Mutating a nanobody against a DjlA domain protein

The target was the co-chaperone DjlA N-terminal domain-containing protein from Sulfurovum sp. FS08-3.

Target sequence: MEQKIKKSVATILAHIIKVDKRDVAKETPLFCRLMDQDFGCDKGEAEQFLNAIMDEDYDIEEHAALVREALKDDKYTKYKVLDQLNQIICSDAINDKDYEEFLRIREILFPDDQLYCN

Starting nanobody, numbered sequentially: QVQLQESGGGLVMTGGSLRLSCAVSGRTLRIAAYAWFRQAPGKEREFVSGMNLLYLIPYSADSVKDRFTISRDKTKNTVYLQMNSLKPEDTAVYYCAARRPNPSRGVSEESDYDYWGQGTQVTVSS

Backbone model:
């Protein structure tokens, strides 16, 4: 369970790095810190996820849906995923498509616009 | 490159209501938050209410939380502040502000805001 969700969270966070063709080495320290900080993914494991994601085809909507289902009762963790995605977007030059992808992922994670309400 | 223009201020009795409007023009493509701030004479400008557009989270200062509501009309490119149950201590110049994306989820930090309106006076009389 936790390993499967870690891969899907890693894919969501790496998505911007991939679609913007960012320098992976430049983004790796932040990516690994965020994965360790909130998802208990050590640096070695996080680097393996990132490198694998850069070389694979994946369906971003499928990964977002897996995270939505795994975290259906944990809005705070779903917000942390979005917050981490925004931190990655802002760590380098921002492309207009970055926030289009952010909104696409957000709509899957929160399909009824039931955002943070505490 | 973004211009904000407040309107709807004026004189109102204690217990009354006002709706402030903020017309937004220019390049709004990358605006990530809007907020209202206010400044009473001789006081520092303070956060009133804001909305983070990336997370669709409205937030209001504790002193106005049950009385003031921020909202946005995307089709009119306008931000609103609905103020109910007004008190004399709400008397201030109210400013609309807009912020570009940054890593913070929060909306209450004045220093994060890049664009400011000229302000509109709200006066609440006894």
């Amino acid at each position: 369970m936790e390993q499967k969700i870690k891969k899907s969270v890693a894919t969501i966070l790496a998505h911007i790095i991939k679609v913007d063709k960012r320098d992976v080495a430049k983004e790796t320290p932040l990516f690994c810190r965020l994965m360790d900080q909130d998802f208990g993914c050590d640096k070695g494991e996080a680097e393996q996820f990132l490198n694998a994601i850069m070389d694979e085809d994946y369906d971003i909507e499928e990964h977002a849906a897996l995270v939505r289902e795994a975290l259906k009762d944990d809005k705070y963790t779903k917000y942390k995923v979005l917050d981490q995605l925004n931190q990655i977007i802002c760590s380098d030059a921002i492309n207009d498509k970055d926030y289009e992808e952010f909104l696409r992922i957000r709509e899957i994670l929160f399909p009824d616009d039931q955002l943070y309400c505490n | 490159q973004v211009q904000l223009q407040e309107s709807g201020g004026g004189l109102v009795m204690t217990g009354g209501s006002l709706r402030l409007s903020c017309a937004v023009s220019g390049r709004t493509l990358r605006i990530a938050a809007y907020a209202w701030f206010r400044q009473a004479p001789g006081k520092e400008r303070e956060f009133v209410s804001g909305m983070n557009l990336l997370y669709l989270i409205p937030y209001s200062a504790d002193s106005v939380k049950d009385r003031f509501t921020i909202s946005r009309d995307k089709t009119k490119n306008t931000v609103y502040l609905q103020m109910n149950s007004l008190k004399p201590e709400d008397t201030a110049v109210y400013y609309c502000a807009a912020r570009r994306p940054n890593p913070s989820r929060g909306v209450s930090e004045e220093s994060d805001y890049d664009y400011w309106g000229q302000g509109t006076q709200v006066t609440v009389s006894s």

Every structure and effect described here was predicted by computation, and none was measured.

The first round introduced L54F+I57V into CDR2 of the starting nanobody, which served as the reference. Leu54 lay against target Tyr99 and Phe102 and hydrogen-bonded through its backbone to target Arg106, while Ile57 only grazed target Tyr79 and Tyr116. Predicted affinity decreased, and the pair was dropped. The variant could not be placed reliably on the target, so contacts offered no explanation.

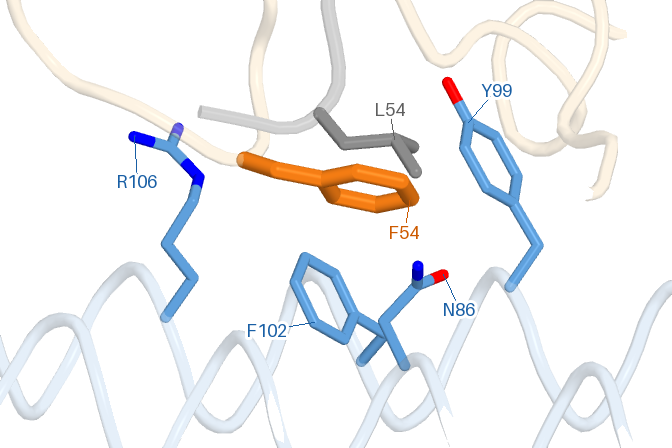
L54F with target Tyr99, Phe102 and Arg106, showing the old side chain in gray, the new one in orange and target residues in blue. In every panel, a dashed line is a polar contact in that particular model; the text goes by what most predictions agree on, which may be fewer bonds.

Round two tested L56K, replacing a CDR2 leucine that rested on target Arg106 and Leu115. The mutation was predicted to weaken binding and was set aside. No dependable model of the complex emerged, although a positive charge beside an arginine may have been unfavorable in this background.

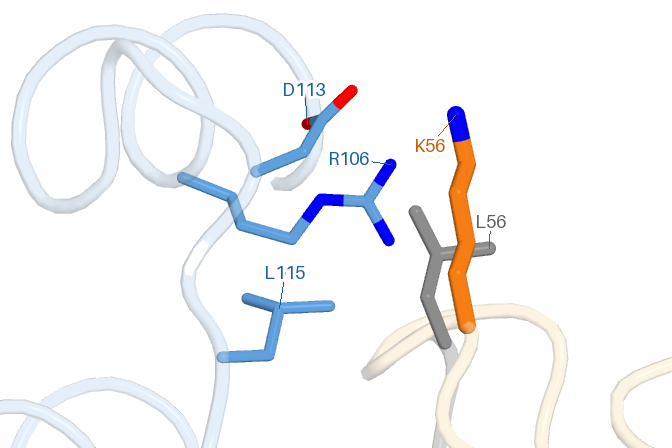
L56K, laid onto the reference pose, with target Arg106, Asp113 and Leu115.

Round three combined I57L+Y59W in CDR2. Ile57 scarcely reached target Tyr79 and Tyr116, and Tyr59 had no consistent partner. Predicted affinity increased, making this variant the reference. Leu57 now packed against both target tyrosines, whereas Trp59 still made no stable contact. Leucine branches farther from the backbone than isoleucine and may have fitted the rings better, but the two mutations were not tested separately.

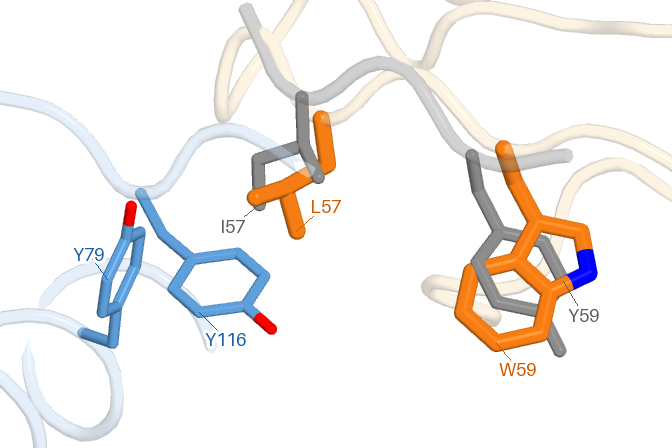
I57L+Y59W with target Tyr79 and Tyr116.

In round four, L54V+R105Q altered two loops. Leu54 touched target Asn86, Tyr99 and Phe102 and kept its backbone bond to target Arg106, while Arg105 in CDR3 formed a salt bridge with target Asp83. Predicted affinity decreased sharply, and the reference stood. The model gave no trustworthy binding position. Valine has less reach than leucine and glutamine cannot form a salt bridge, so either mutation could have contributed.

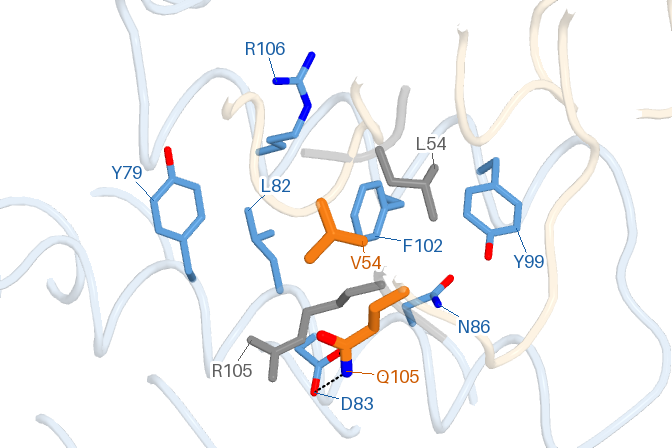
L54V+R105Q with target Asp83, Asn86, Tyr99 and Phe102.

Round five made P58L at a CDR2 proline that only brushed target Tyr116. This was predicted to strengthen binding greatly, and the variant became the reference. Leu58 settled against target Cys117, and binder Arg105 gained contact with target Tyr79. A longer nonpolar side chain and release from proline's backbone constraint may both have helped CDR2 fit the target's C-terminal loop.

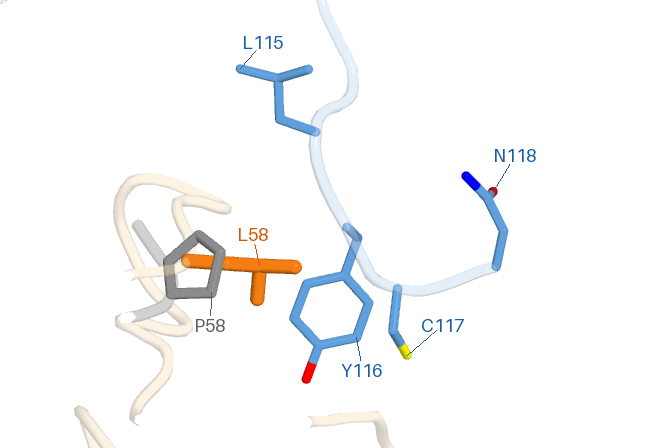
P58L with target Leu115, Tyr116, Cys117 and Asn118.

Round six paired L56K+N102Q. Leu56 now leaned on target Tyr116, and Asn102 in CDR3 made a backbone hydrogen bond to target Asn86. The pair decreased predicted affinity and was not kept. Gln102 retained that bond. Lys56 formed salt bridges with target Glu107 and Asp113, bonded backbone to backbone with target Tyr116, and touched target Leu115 and the like-charged Arg106. Repulsion or the longer side chain at 102 might have outweighed the gains, but this round could not distinguish them.

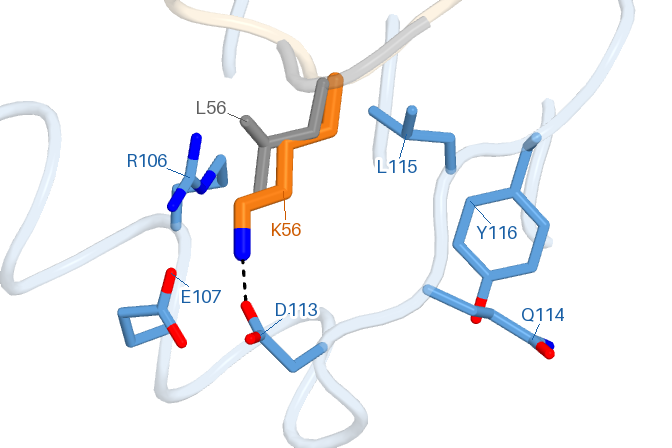
L56K with target Arg106, Glu107, Asp113 and Tyr116.

Round seven applied R30L+L54F+N102Q. Arg30 in CDR1 formed a salt bridge with target Asp96 and touched target Tyr99. Leu54 contacted target Tyr99 and Phe102, and Asn102 bonded to target Asn86. Together the mutations were predicted to weaken binding, leaving the reference unchanged. Leu30 lost the salt bridge and lay against target Tyr99 and Glu100, while Phe54 added contact with target Leu103 and a backbone bond to target Arg106. Gln102 lost its hydrogen bond and only skimmed target Tyr99. With contacts also shifting elsewhere, no single cause could be assigned.

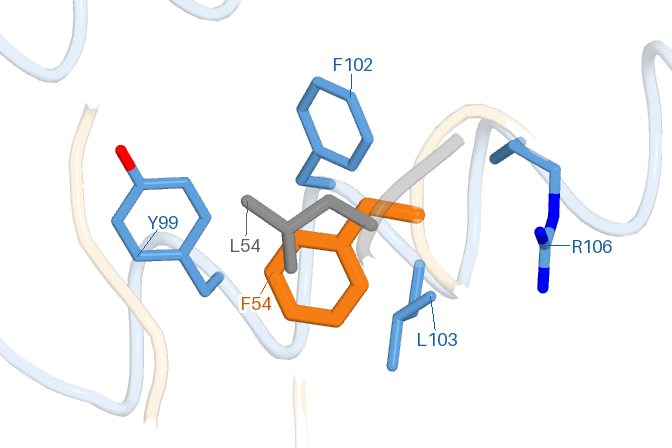
L54F with target Tyr99, Phe102, Leu103 and Arg106.

Round eight examined N102Q alone, at the asparagine whose backbone bonded to target Asn86. Predicted affinity decreased steeply, and the mutation was rejected. The bond survived, and binder Leu56 even gained contact with target Gln114, so the contacts did not explain the loss. The result nevertheless suggested that N102Q had burdened the previous two rounds, perhaps concealing useful mutations beside it.

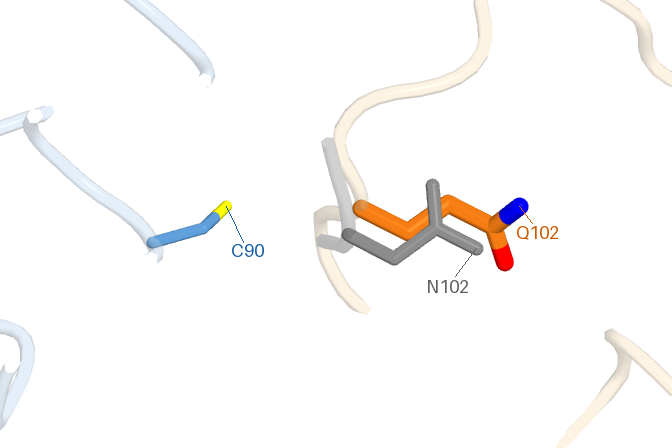
N102Q with target Cys90.

In round nine, L58H replaced the leucine resting on target Cys117. Histidine was predicted to weaken binding, so leucine stayed. His58 touched target Leu115 and Cys117, and its backbone paired with those of target Tyr116 and Asn118. The cost of partly burying a more polar side chain may have exceeded the value of these added contacts.

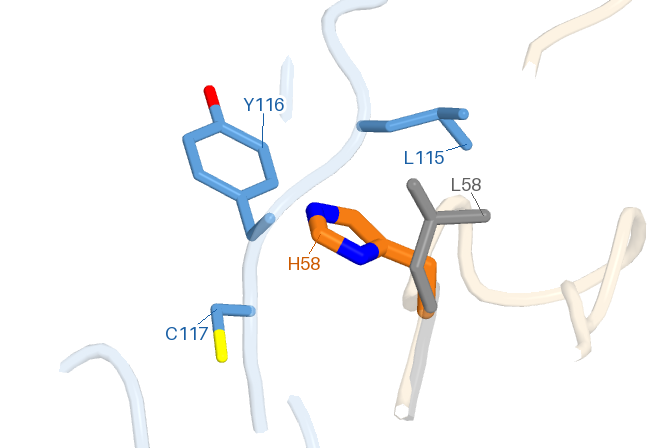
L58H with target Leu115, Tyr116 and Cys117.

Round ten brought together R30L+L54F+L56K. Arg30 engaged target Asp96 and Tyr99, Leu54 met target Tyr99 and Phe102, and Leu56 met target Tyr116. Predicted affinity increased, and all three mutations entered the reference. Leu30 kept contact with target Tyr99, Phe54 extended its packing to target Leu103, and Lys56 lay along target Arg106 with a salt bridge to target Glu107. Binder Pro103 also gained a backbone bond to target Asn86.

The larger ring plausibly covered more of the nonpolar helix surface, while the lysine found an opposite charge. Each mutation had previously appeared in a discarded variant, L56K even on its own, so their value probably depended on the surrounding sequence, including the remodeled CDR2 and the retained Asn102.

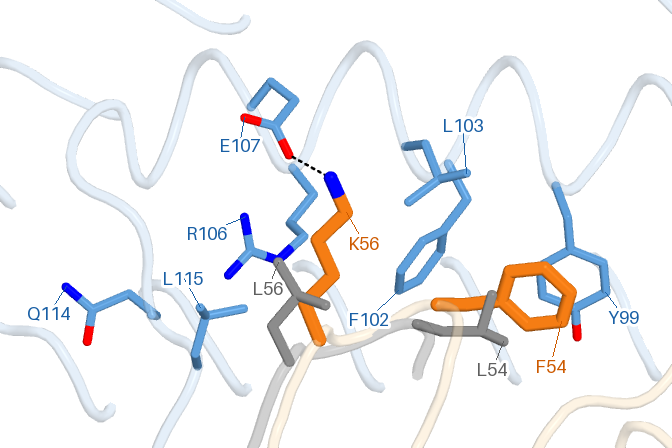
L54F+L56K with target Tyr99, Phe102, Leu103, Arg106 and Glu107.

Round eleven tried L58Y+P101F. Leu58 now sat against target Leu115 and Tyr116, and Pro101 in CDR3 against target Ile94 and Tyr99. A large decrease in predicted affinity followed, and neither mutation was kept. The bound arrangement was too uncertain to interpret. Exchanging a compact, rigid proline for a bulky ring might have crowded the site or reshaped CDR3.

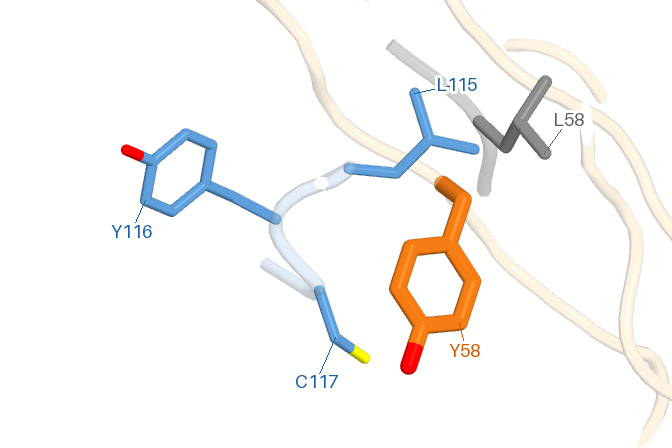
L58Y with target Leu115, Tyr116 and Cys117.

Round twelve used L58Y+P103N, changing the same leucine and a CDR3 proline that touched target Cys90 and bonded through its backbone to target Asn86. Predicted affinity was essentially unchanged, and the reference was retained. Tyr58 contacted target Leu115, Tyr116 and Cys117 and paired its backbone with target Tyr116 and Asn118. Asn103 still touched the cysteine but lost the hydrogen bond. Gains and losses may have canceled, and the apparent tolerance of Tyr58 made P101F the likelier source of the preceding loss.

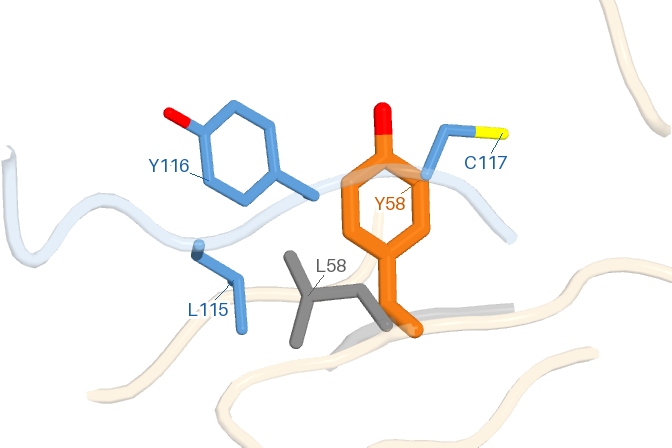
L58Y beside target Leu115, Tyr116 and Cys117.

Round thirteen made Y55N in CDR2. Tyr55 nestled among target Tyr79, Leu82, Asp83, Asn86 and Phe102. It hydrogen-bonded to target Asp83 and the backbone of target Leu82, and through its own backbone to target Arg106. The mutation was predicted to weaken binding severely and was discarded. No convincing complex was obtained, but a small, polar asparagine probably could not fill the space left by the ring.

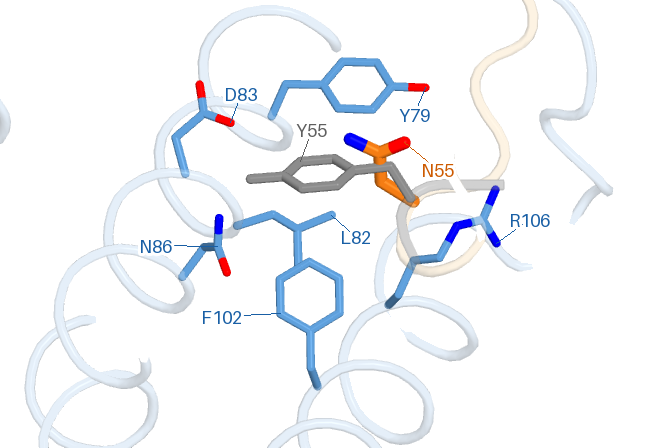
Y55N, laid onto the reference pose, with target Tyr79, Leu82, Asp83, Asn86 and Phe102.

In round fourteen, F54N+P101V replaced the ring covering target Tyr99, Phe102 and Leu103 and the proline beside target Ile94 and Tyr99. Predicted affinity decreased greatly, so the reference remained. The variant had no well-defined position on the target. Lost nonpolar packing at 54 and lost rigidity at 101 were both plausible causes.

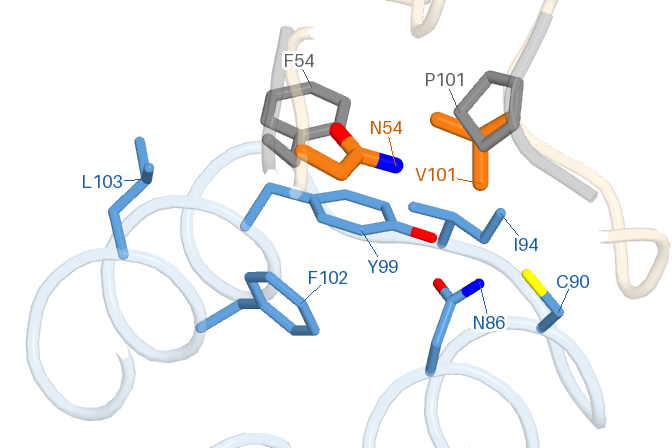
F54N+P101V, laid onto the reference pose, with target Ile94, Tyr99, Phe102 and Leu103.

Round fifteen tested L53V+Y55F in CDR2. Leu53 made only glancing contact with target Leu103, while Tyr55 combined ring packing with hydrogen bonds to target Leu82 and Asp83. The pair was predicted to strengthen binding and was carried into the reference. Val53 remained peripheral. Phe55 gave up the side-chain hydrogen bonds and the contact with target Tyr79 but kept its other interactions. Binder Lys56 and Leu58 gained backbone pairing with target Tyr116 and Asn118, respectively. The hydroxyl thus appeared dispensable, perhaps because its bonds barely repaid its removal from water, although neither mutation could be credited alone.

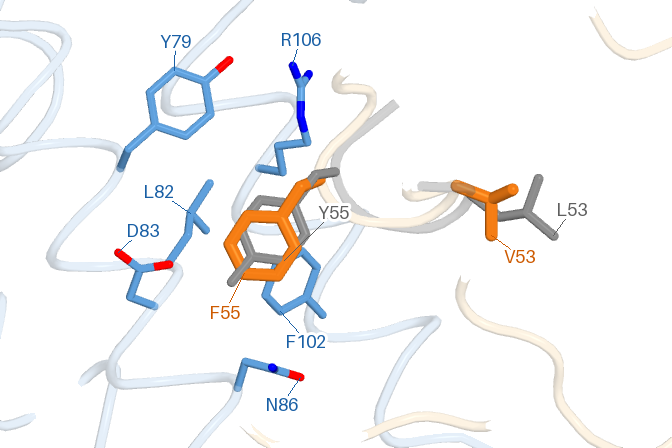
L53V+Y55F with target Leu82, Asp83, Asn86 and Phe102.

Round sixteen introduced F54L+F55G. Phe54 covered target Tyr99, Phe102 and Leu103, and Phe55 lay against target Leu82, Asp83, Asn86 and Phe102. Predicted affinity decreased sharply, and the pair was dropped. No reliable contacts could be read from the model. Because leucine had occupied position 54 in earlier references, the likelier cause was glycine, which removed the ring at 55 and would loosen the backbone.

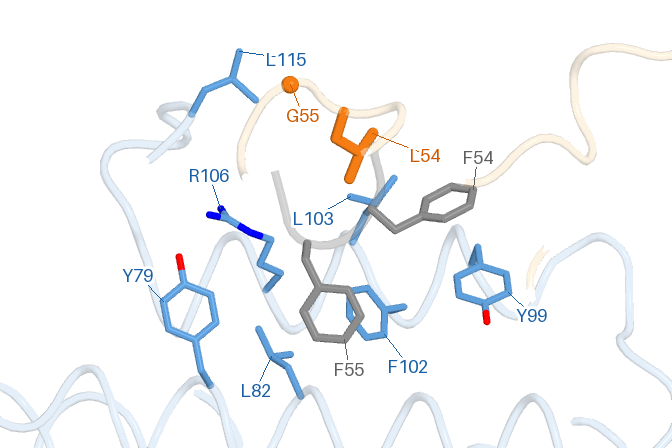
F54L+F55G, laid onto the reference pose, with target Leu82, Tyr99, Phe102 and Leu103.

The best design overall came from round fifteen. It carried R30L+L53V+L54F+Y55F+L56K+I57L+P58L+Y59W and was predicted to bind far more strongly than the starting nanobody.

Final sequence: QVQLQESGGGLVMTGGSLRLSCAVSGRTLLIAAYAWFRQAPGKEREFVSGMNVFFKLLWSADSVKDRFTISRDKTKNTVYLQMNSLKPEDTAVYYCAARRPNPSRGVSEESDYDYWGQGTQVTVSS

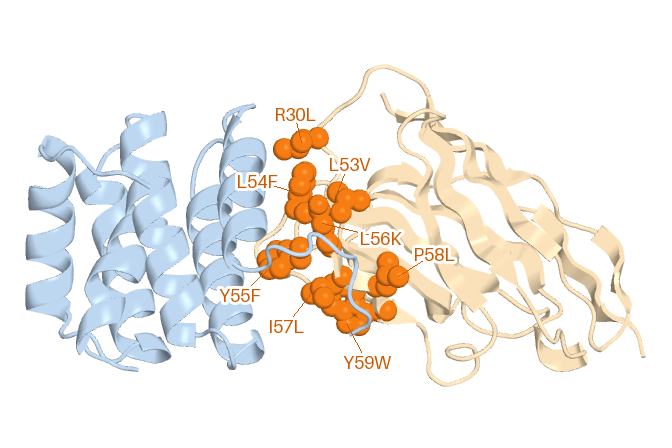
The whole final complex, with the target in pale blue, the binder in pale orange and side chains that differ from the start as orange spheres.

Taken together, the predictions favored a largely nonpolar CDR2, with phenylalanines at binder positions 54 and 55 against the target helices around Leu82, Tyr99 and Phe102. They favored leucines at 57 and 58 along the target's C-terminal loop, where the two backbones could pair. Lysine at 56 reached target Glu107 and Asp113, but was favored only in company with Leu30 and Phe54. Leu30, Val53 and Trp59 made limited contact, and their individual value remained untested.

In CDR3, the predictions favored keeping Pro101 against target Ile94 and Tyr99, Asn102 beside target Asn86, and a positive Arg105 opposite target Asp83, while position 103 at target Cys90 seemed more tolerant. The clearest things to avoid were loss of the ring at 55, proline or histidine at 58, and glutamine at 102. Evidence from paired mutations also argued against valine or asparagine at 54, replacing Pro101, and removing the charge at 105.